# Minibinder design review: the Hpt domain-containing protein from Brevundimonas

Target, the Brevundimonas Hpt domain-containing protein: MNDALEALRARFRERARADADKISRAIYDRDYEVLEQVVHGLAGAGGLFGYPALSEYALAIDAEFGAGNKPSDEALNRLVEIIRAESDLYS

Starting minibinder: MSEPEEFEKNVKKVFKKMFSALSSKEEKKKLVKRFRSFVDEFVEEKGGSADALKVKRKIEKYMKELLKQ

All structures and binding effects here are computed predictions that await experimental testing.

## Step 1: p.Glu41Met

Binder Glu41, on helix 2, touches target Arg15 and shares a backbone hydrogen bond with it. Relative to the starting design, p.Glu41Met makes the predicted interaction much stronger, and this variant becomes the incumbent.

Methionine keeps those contacts and adds target Phe12, Gly41, Leu42 and Ala45, probably because its flexible, nonpolar chain fills a hydrophobic recess that suits a carboxylate poorly. Nearby, binder Ser37 now meets target Gly44 and Ala45, and binder Phe38 reaches target Leu48.

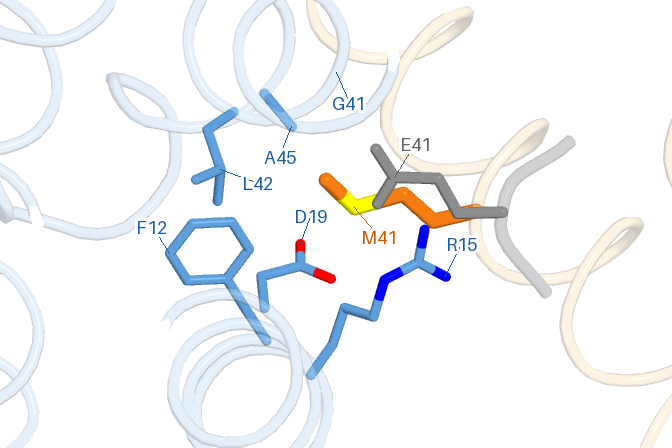
The p.Glu41Met site, with the old side chain gray, the new one orange, and target residues including Phe12, Arg15, Leu42 and Ala45 blue. Each close-up shows one of several predicted models, with close polar atoms joined by dashes; the discussion ignores those that don't recur across predictions.

## Step 2: p.Glu3Val/p.Arg34Glu

Binder Glu3, on helix 1, forms a salt bridge with target Arg11, while binder Arg34, on helix 2, rests against target Leu48. The predicted change in binding is a large decrease.

Val3 makes no lasting contact, and Glu34 touches target Gly44 and Leu48. Binder Ser37, Phe38 and Met41 each lose some packing. The missing salt bridge and the looser helix 2 may both contribute.

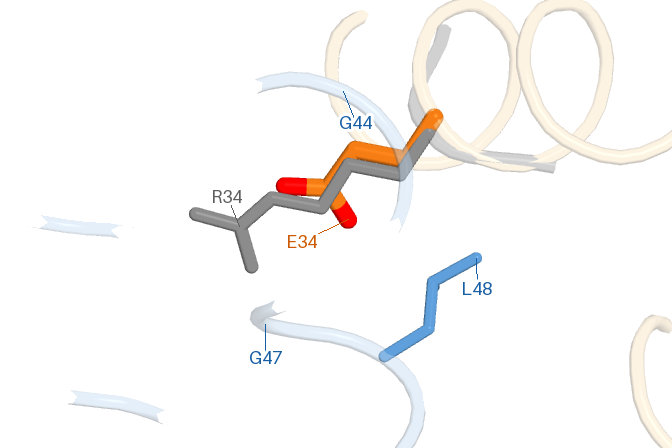
The p.Arg34Glu site beside target Gly44, Gly47 and Leu48.

## Step 3: p.Met41Leu/p.Glu44Ser

Binder Met41 occupies the recess, and binder Glu44, a turn further along, pairs with target Arg15. The modelled consequence of replacing both is greatly weakened binding.

Leucine misses target Leu42 and Ala45, serine only grazes target Arg15, and binder Glu45 loses its own bridge to that arginine. Branched leucine may lack methionine's reach, though its effect cannot be separated from the lost charge pairing.

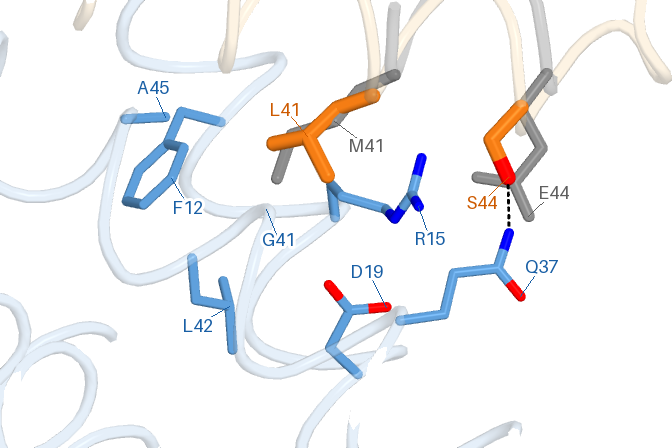
The p.Met41Leu/p.Glu44Ser sites with target Phe12, Arg15, Leu42 and Ala45.

## Step 4: p.Ser37Gly/p.Glu45Asp

On helix 2, binder Ser37 lies against target Gly44 and Ala45, and binder Glu45 bridges target Arg11 and Arg15. Relative to the incumbent, these mutations make the computed interaction weaker.

Glycine has no stable contact, and the shorter aspartate retains only target Arg15. Reduced reach is a plausible cause, as is glycine's tendency to destabilize helices.

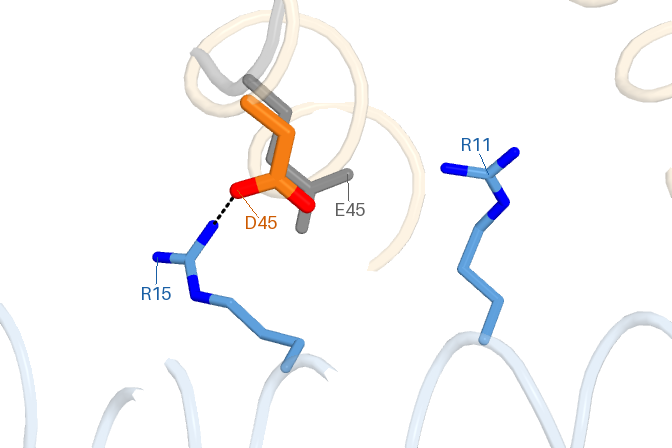
The p.Glu45Asp site with target Arg11 and Arg15.

## Step 5: p.Arg34Ser/p.Glu44Tyr

Binder Arg34 contacts target Leu48, and binder Glu44 forms a salt bridge with target Arg15. The expected change in binding is a steep decrease.

Ser34 keeps target Leu48 and hydrogen-bonds to the backbone of target Gly44. Tyr44 trades the salt bridge for contact with target Gln37, and packing thins at binder Ser37, Phe38 and Met41. The new hydrogen bond apparently cannot offset these losses.

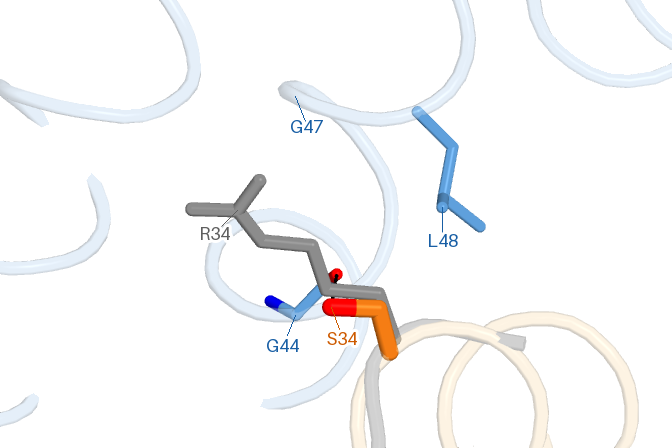
The p.Arg34Ser site near target Gly44, Gly47 and Leu48.

## Step 6: p.Met41Gln

Binder Met41 sits among target Phe12, Arg15, Gly41, Leu42 and Ala45. The predicted consequence of p.Met41Gln is much weaker binding.

Glutamine holds target Arg15 and hydrogen-bonds to the backbone of target Gly41, but gives up the nonpolar contacts. Binder Arg34 also gains hydrogen bonds to the target backbone. Since glutamine is close to methionine in length, its polarity is the likely problem.

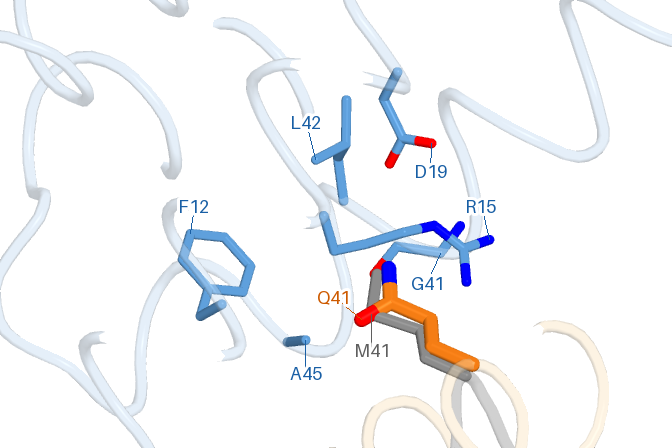
The p.Met41Gln site among target Phe12, Arg15, Gly41, Leu42 and Ala45.

## Step 7: p.Asn10Asp/p.Lys29Glu

Binder Asn10, on helix 1, touches target Ala4 and Leu8, whereas binder Lys29, on helix 2, has no regular target partner. Against the incumbent, the pair leaves the modelled interaction about as strong and is not carried forward.

Asp10 makes the same contacts and Glu29 stays out of the interface, which may explain why the added negative charge is tolerated.

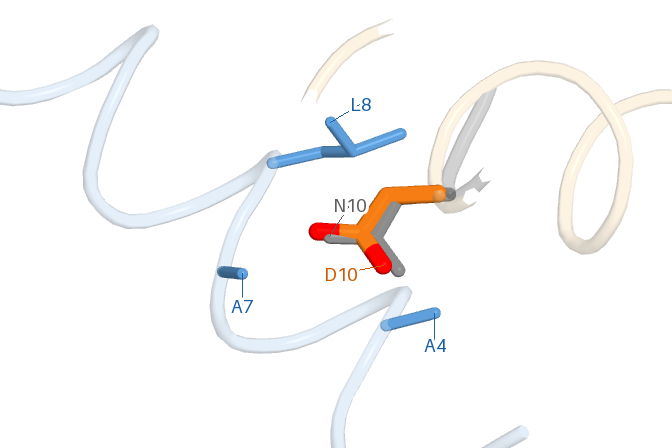
The p.Asn10Asp site with target Ala4, Ala7 and Leu8.

## Step 8: p.Arg34Gln/p.Ser37Thr

Binder Arg34 leans on target Leu48, and binder Ser37 on target Gly44 and Ala45. The predicted change in binding is an increase, so both mutations join p.Glu41Met in the incumbent.

Gln34 still touches target Leu48, while Thr37 meets target Gly41 and Gly44. Threonine's extra methyl may fit the shallow surface these glycines leave, but neither mutation can be credited alone.

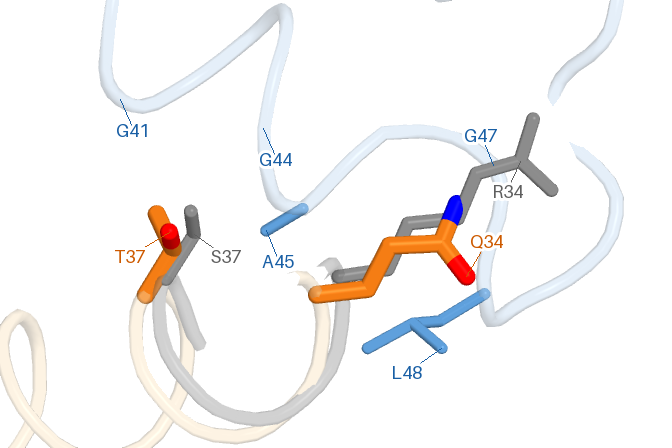
The p.Arg34Gln/p.Ser37Thr sites against target Gly41, Gly44, Ala45 and Leu48.

## Step 9: p.Asn10Asp/p.Phe35Met

Binder Asn10 contacts target Ala4 and Leu8, and binder Phe35, on helix 2, contacts target Leu48. The computed consequence is roughly preserved binding, and the incumbent stays.

Both replacements keep the same partners, suggesting that a nonpolar chain can stand in for the ring at binder position 35.

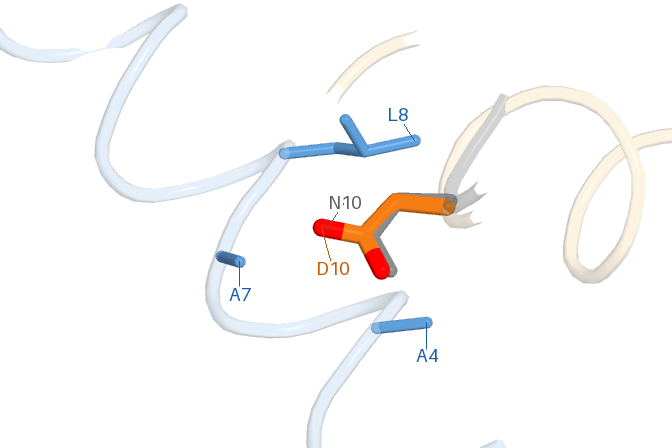
The p.Asn10Asp site facing target Ala4, Ala7 and Leu8.

## Step 10: p.Glu44Tyr

Binder Glu44 pairs its charge with target Arg15. Relative to the incumbent, p.Glu44Tyr makes the predicted interaction far weaker.

Tyrosine again contacts target Gln37 instead, and binder Met41 loses target Ala45. This isolated mutation points to the salt bridge as important, and its loss may also help explain steps 3 and 5.

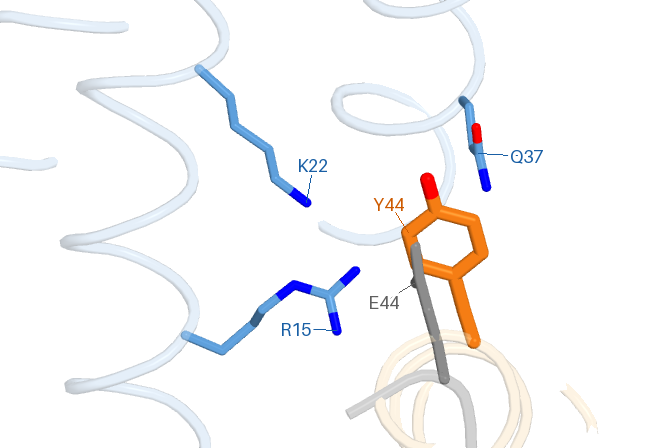
The p.Glu44Tyr site with target Arg15, Lys22 and Gln37.

## Step 11: p.Leu31Val/p.Phe38Ile

On helix 2, binder Leu31 just brushes target Leu48, while binder Phe38 nestles among target Leu8, Arg11, Phe12, Leu48 and Phe49. The modelled change in binding is a decrease.

Val31 has no sustained contact. Ile38 touches target Ala45, Leu48 and Phe49 but no longer reaches target Leu8, Arg11 or Phe12. The larger ring probably spans the site in a way isoleucine cannot.

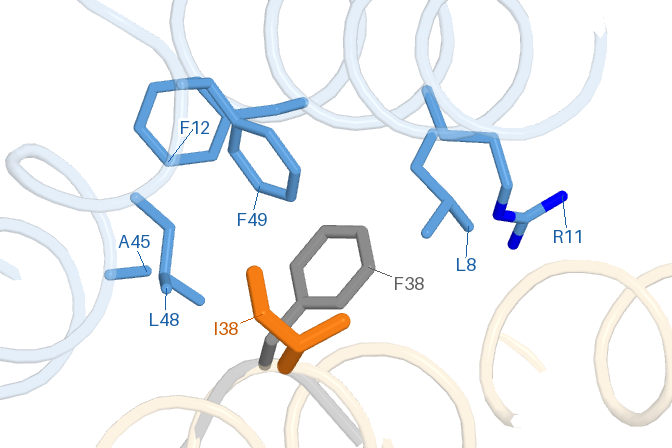
The p.Phe38Ile site among target Leu8, Arg11, Phe12, Leu48 and Phe49.

## Step 12: p.Lys33Arg

Binder Lys33, on helix 2, makes no persistent contact with the target. The expected consequence of p.Lys33Arg is essentially unchanged binding, and the incumbent keeps lysine.

Arginine finds no partner either, consistent with a conservative swap outside the interface.

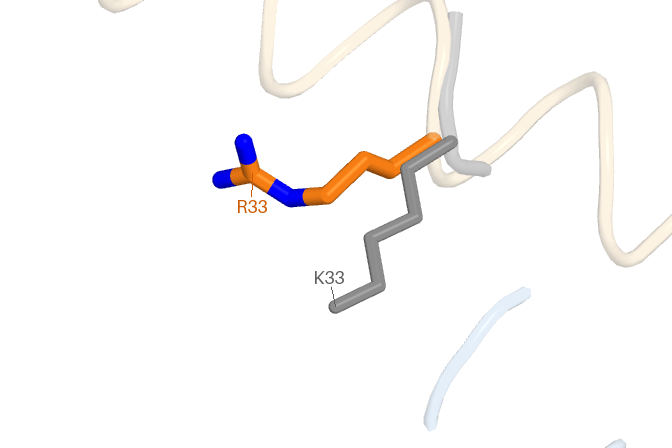
The p.Lys33Arg site, with no target residue near enough to draw.

## Step 13: p.Lys17Glu/p.Phe42Leu

Binder Lys17, on helix 1, touches target Met1, and binder Phe42, on helix 2, lies against target Arg11. Compared with the incumbent, the pair weakens the predicted interaction.

Glu17 scarcely reaches target Met1. Leu42 retains target Arg11, but binder Glu3 and Phe7 lose it, and binder Met41 loses target Ala45. The ring may help position the arginine for its other partners, although the charge reversal could also matter.

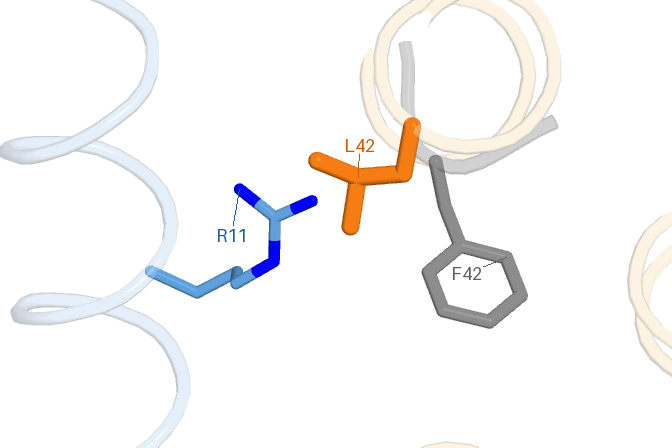
The p.Phe42Leu site beside target Arg11.

## Step 14: p.Val11Glu/p.Lys17Leu

On helix 1, binder Val11 contacts target Leu8, and binder Lys17 contacts target Met1. The computed change in binding is a large decrease.

The variant cannot be placed reliably on the target, so its contacts are unknown. Burying a carboxylate beside target Leu8 is a plausible cause.

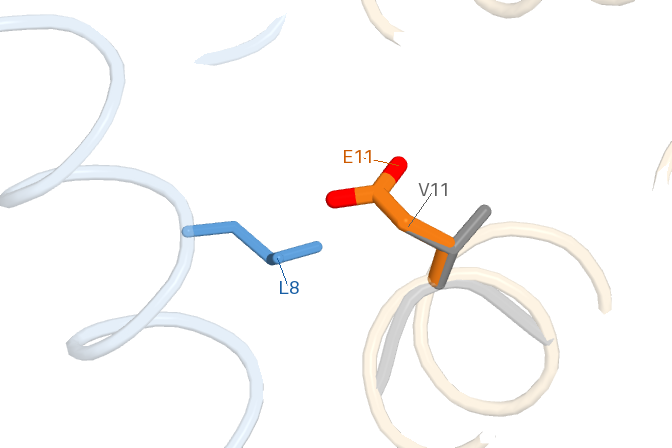
The p.Val11Glu site near target Leu8, with the variant overlaid on the incumbent's pose.

## Step 15: p.Phe35Arg/p.Thr37Leu

Binder Phe35 rests on target Leu48, and binder Thr37 on target Gly41 and Gly44. The predicted consequence is severely weakened binding.

Arg35 only skims target Leu48, and Leu37 keeps just target Gly44. Binder Phe38 loses target Leu48, and binder Glu45 its bridge to target Arg15. Charge beside a nonpolar patch, extra bulk over the glycines, or both may displace helix 2.

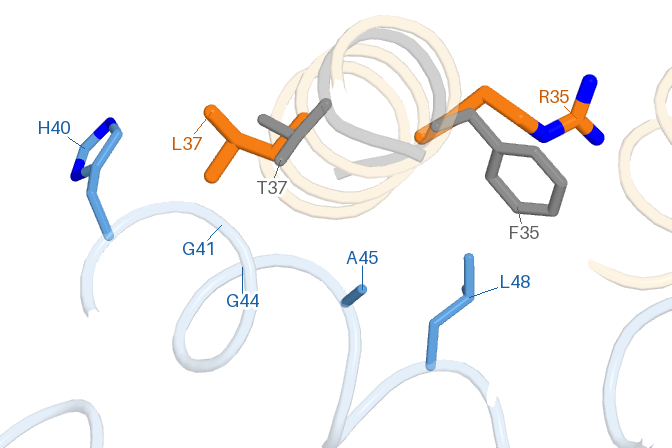
The p.Phe35Arg/p.Thr37Leu sites with target His40, Gly41, Gly44 and Leu48.

## Step 16: p.Lys13Tyr

Binder Lys13, on helix 1, touches target Met1. Relative to the incumbent, p.Lys13Tyr makes the modelled interaction neither clearly stronger nor weaker, and it is not kept.

Tyrosine contacts target Met1 and Ala4 and hydrogen-bonds to the former's backbone. These additions seem to be worth little, perhaps because that end of the target is flexible.

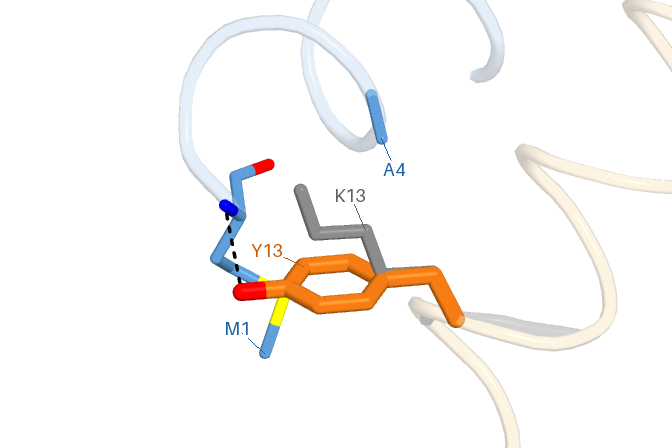
The p.Lys13Tyr site with target Met1 and Ala4.

## Step 17: p.Lys13Ala/p.Met41Asp

Binder Lys13 meets target Met1, while binder Met41 contacts target Arg15, Gly41, Leu42 and Ala45. The predicted change in binding is a sharp decrease.

Ala13 keeps its partner. Asp41 gains a salt bridge to target Arg15 but vacates the recess, and binder Thr37 and Phe38 lose some packing. As in step 6, a polar interaction appears to be poor compensation for nonpolar burial.

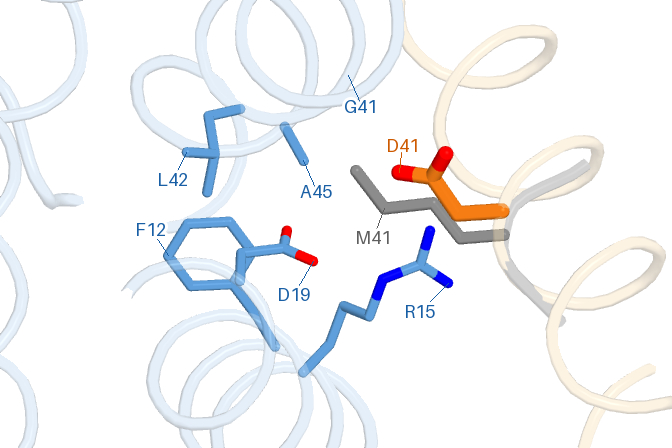
The p.Met41Asp site among target Arg15, Gly41, Leu42 and Ala45.

## Step 18: p.Asn10Asp/p.Lys17Ala

Binder Asn10 lies against target Ala4 and Leu8, and binder Lys17 against target Met1. The expected consequence is about the same binding, so the incumbent stands.

Both new residues keep those contacts, suggesting that neither original side chain is essential.

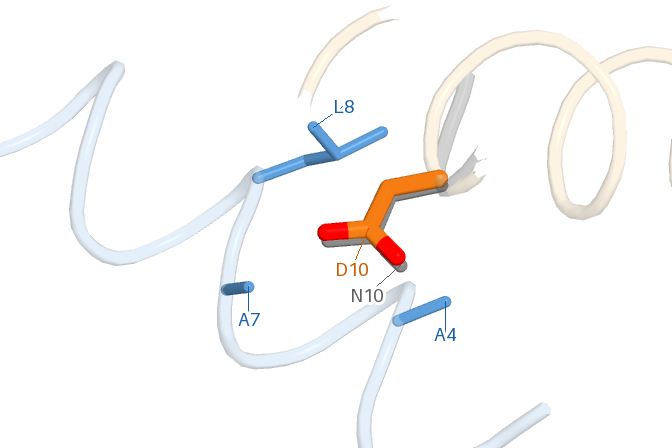
The p.Asn10Asp site alongside target Ala4, Ala7 and Leu8.

## Final design: p.Arg34Gln/p.Ser37Thr/p.Glu41Met

The best design is the incumbent from step 8. Its interface is modelled with confidence, and it is predicted to bind far better than the starting minibinder.

Final sequence: MSEPEEFEKNVKKVFKKMFSALSSKEEKKKLVKQFRTFVDMFVEEKGGSADALKVKRKIEKYMKELLKQ

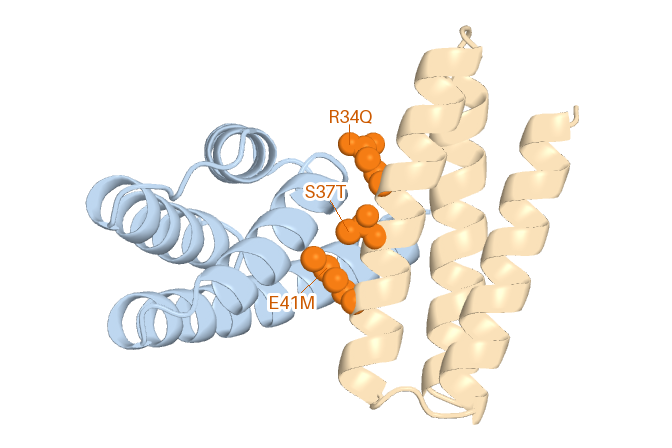
The whole final complex, with the target pale blue, the binder pale orange and the p.Arg34Gln/p.Ser37Thr/p.Glu41Met side chains as orange spheres.

## What this target wants from a binder

The predictions favor a nonpolar core on binder helix 2, bordered by acids that pair with target Arg11 and Arg15. The firmest evidence comes from single mutations. Binder position 41 favors a long, unbranched, nonpolar methionine reaching target Leu42 and Ala45, and binder position 44 favors glutamate paired with target Arg15.

Paired mutations give more tentative support to the binder's aromatic Phe38 and Phe42, its acidic Glu3 and Glu45, nonpolar residues at positions 11 and 35, and compact Thr37 together with Gln34. The binder tolerates aspartate at 10, tyrosine at 13, alanine at 17, glutamate at 29 and arginine at 33, without predicted gain.

The predictions disfavor polar or charged residues at binder position 41, even when they add a hydrogen bond or salt bridge, and they disfavor removing the acid at 44. Other likely liabilities in the binder are charge at 11 or 35, glycine or bulky leucine at 37, and smaller aliphatic residues in place of the rings at 38 and 42.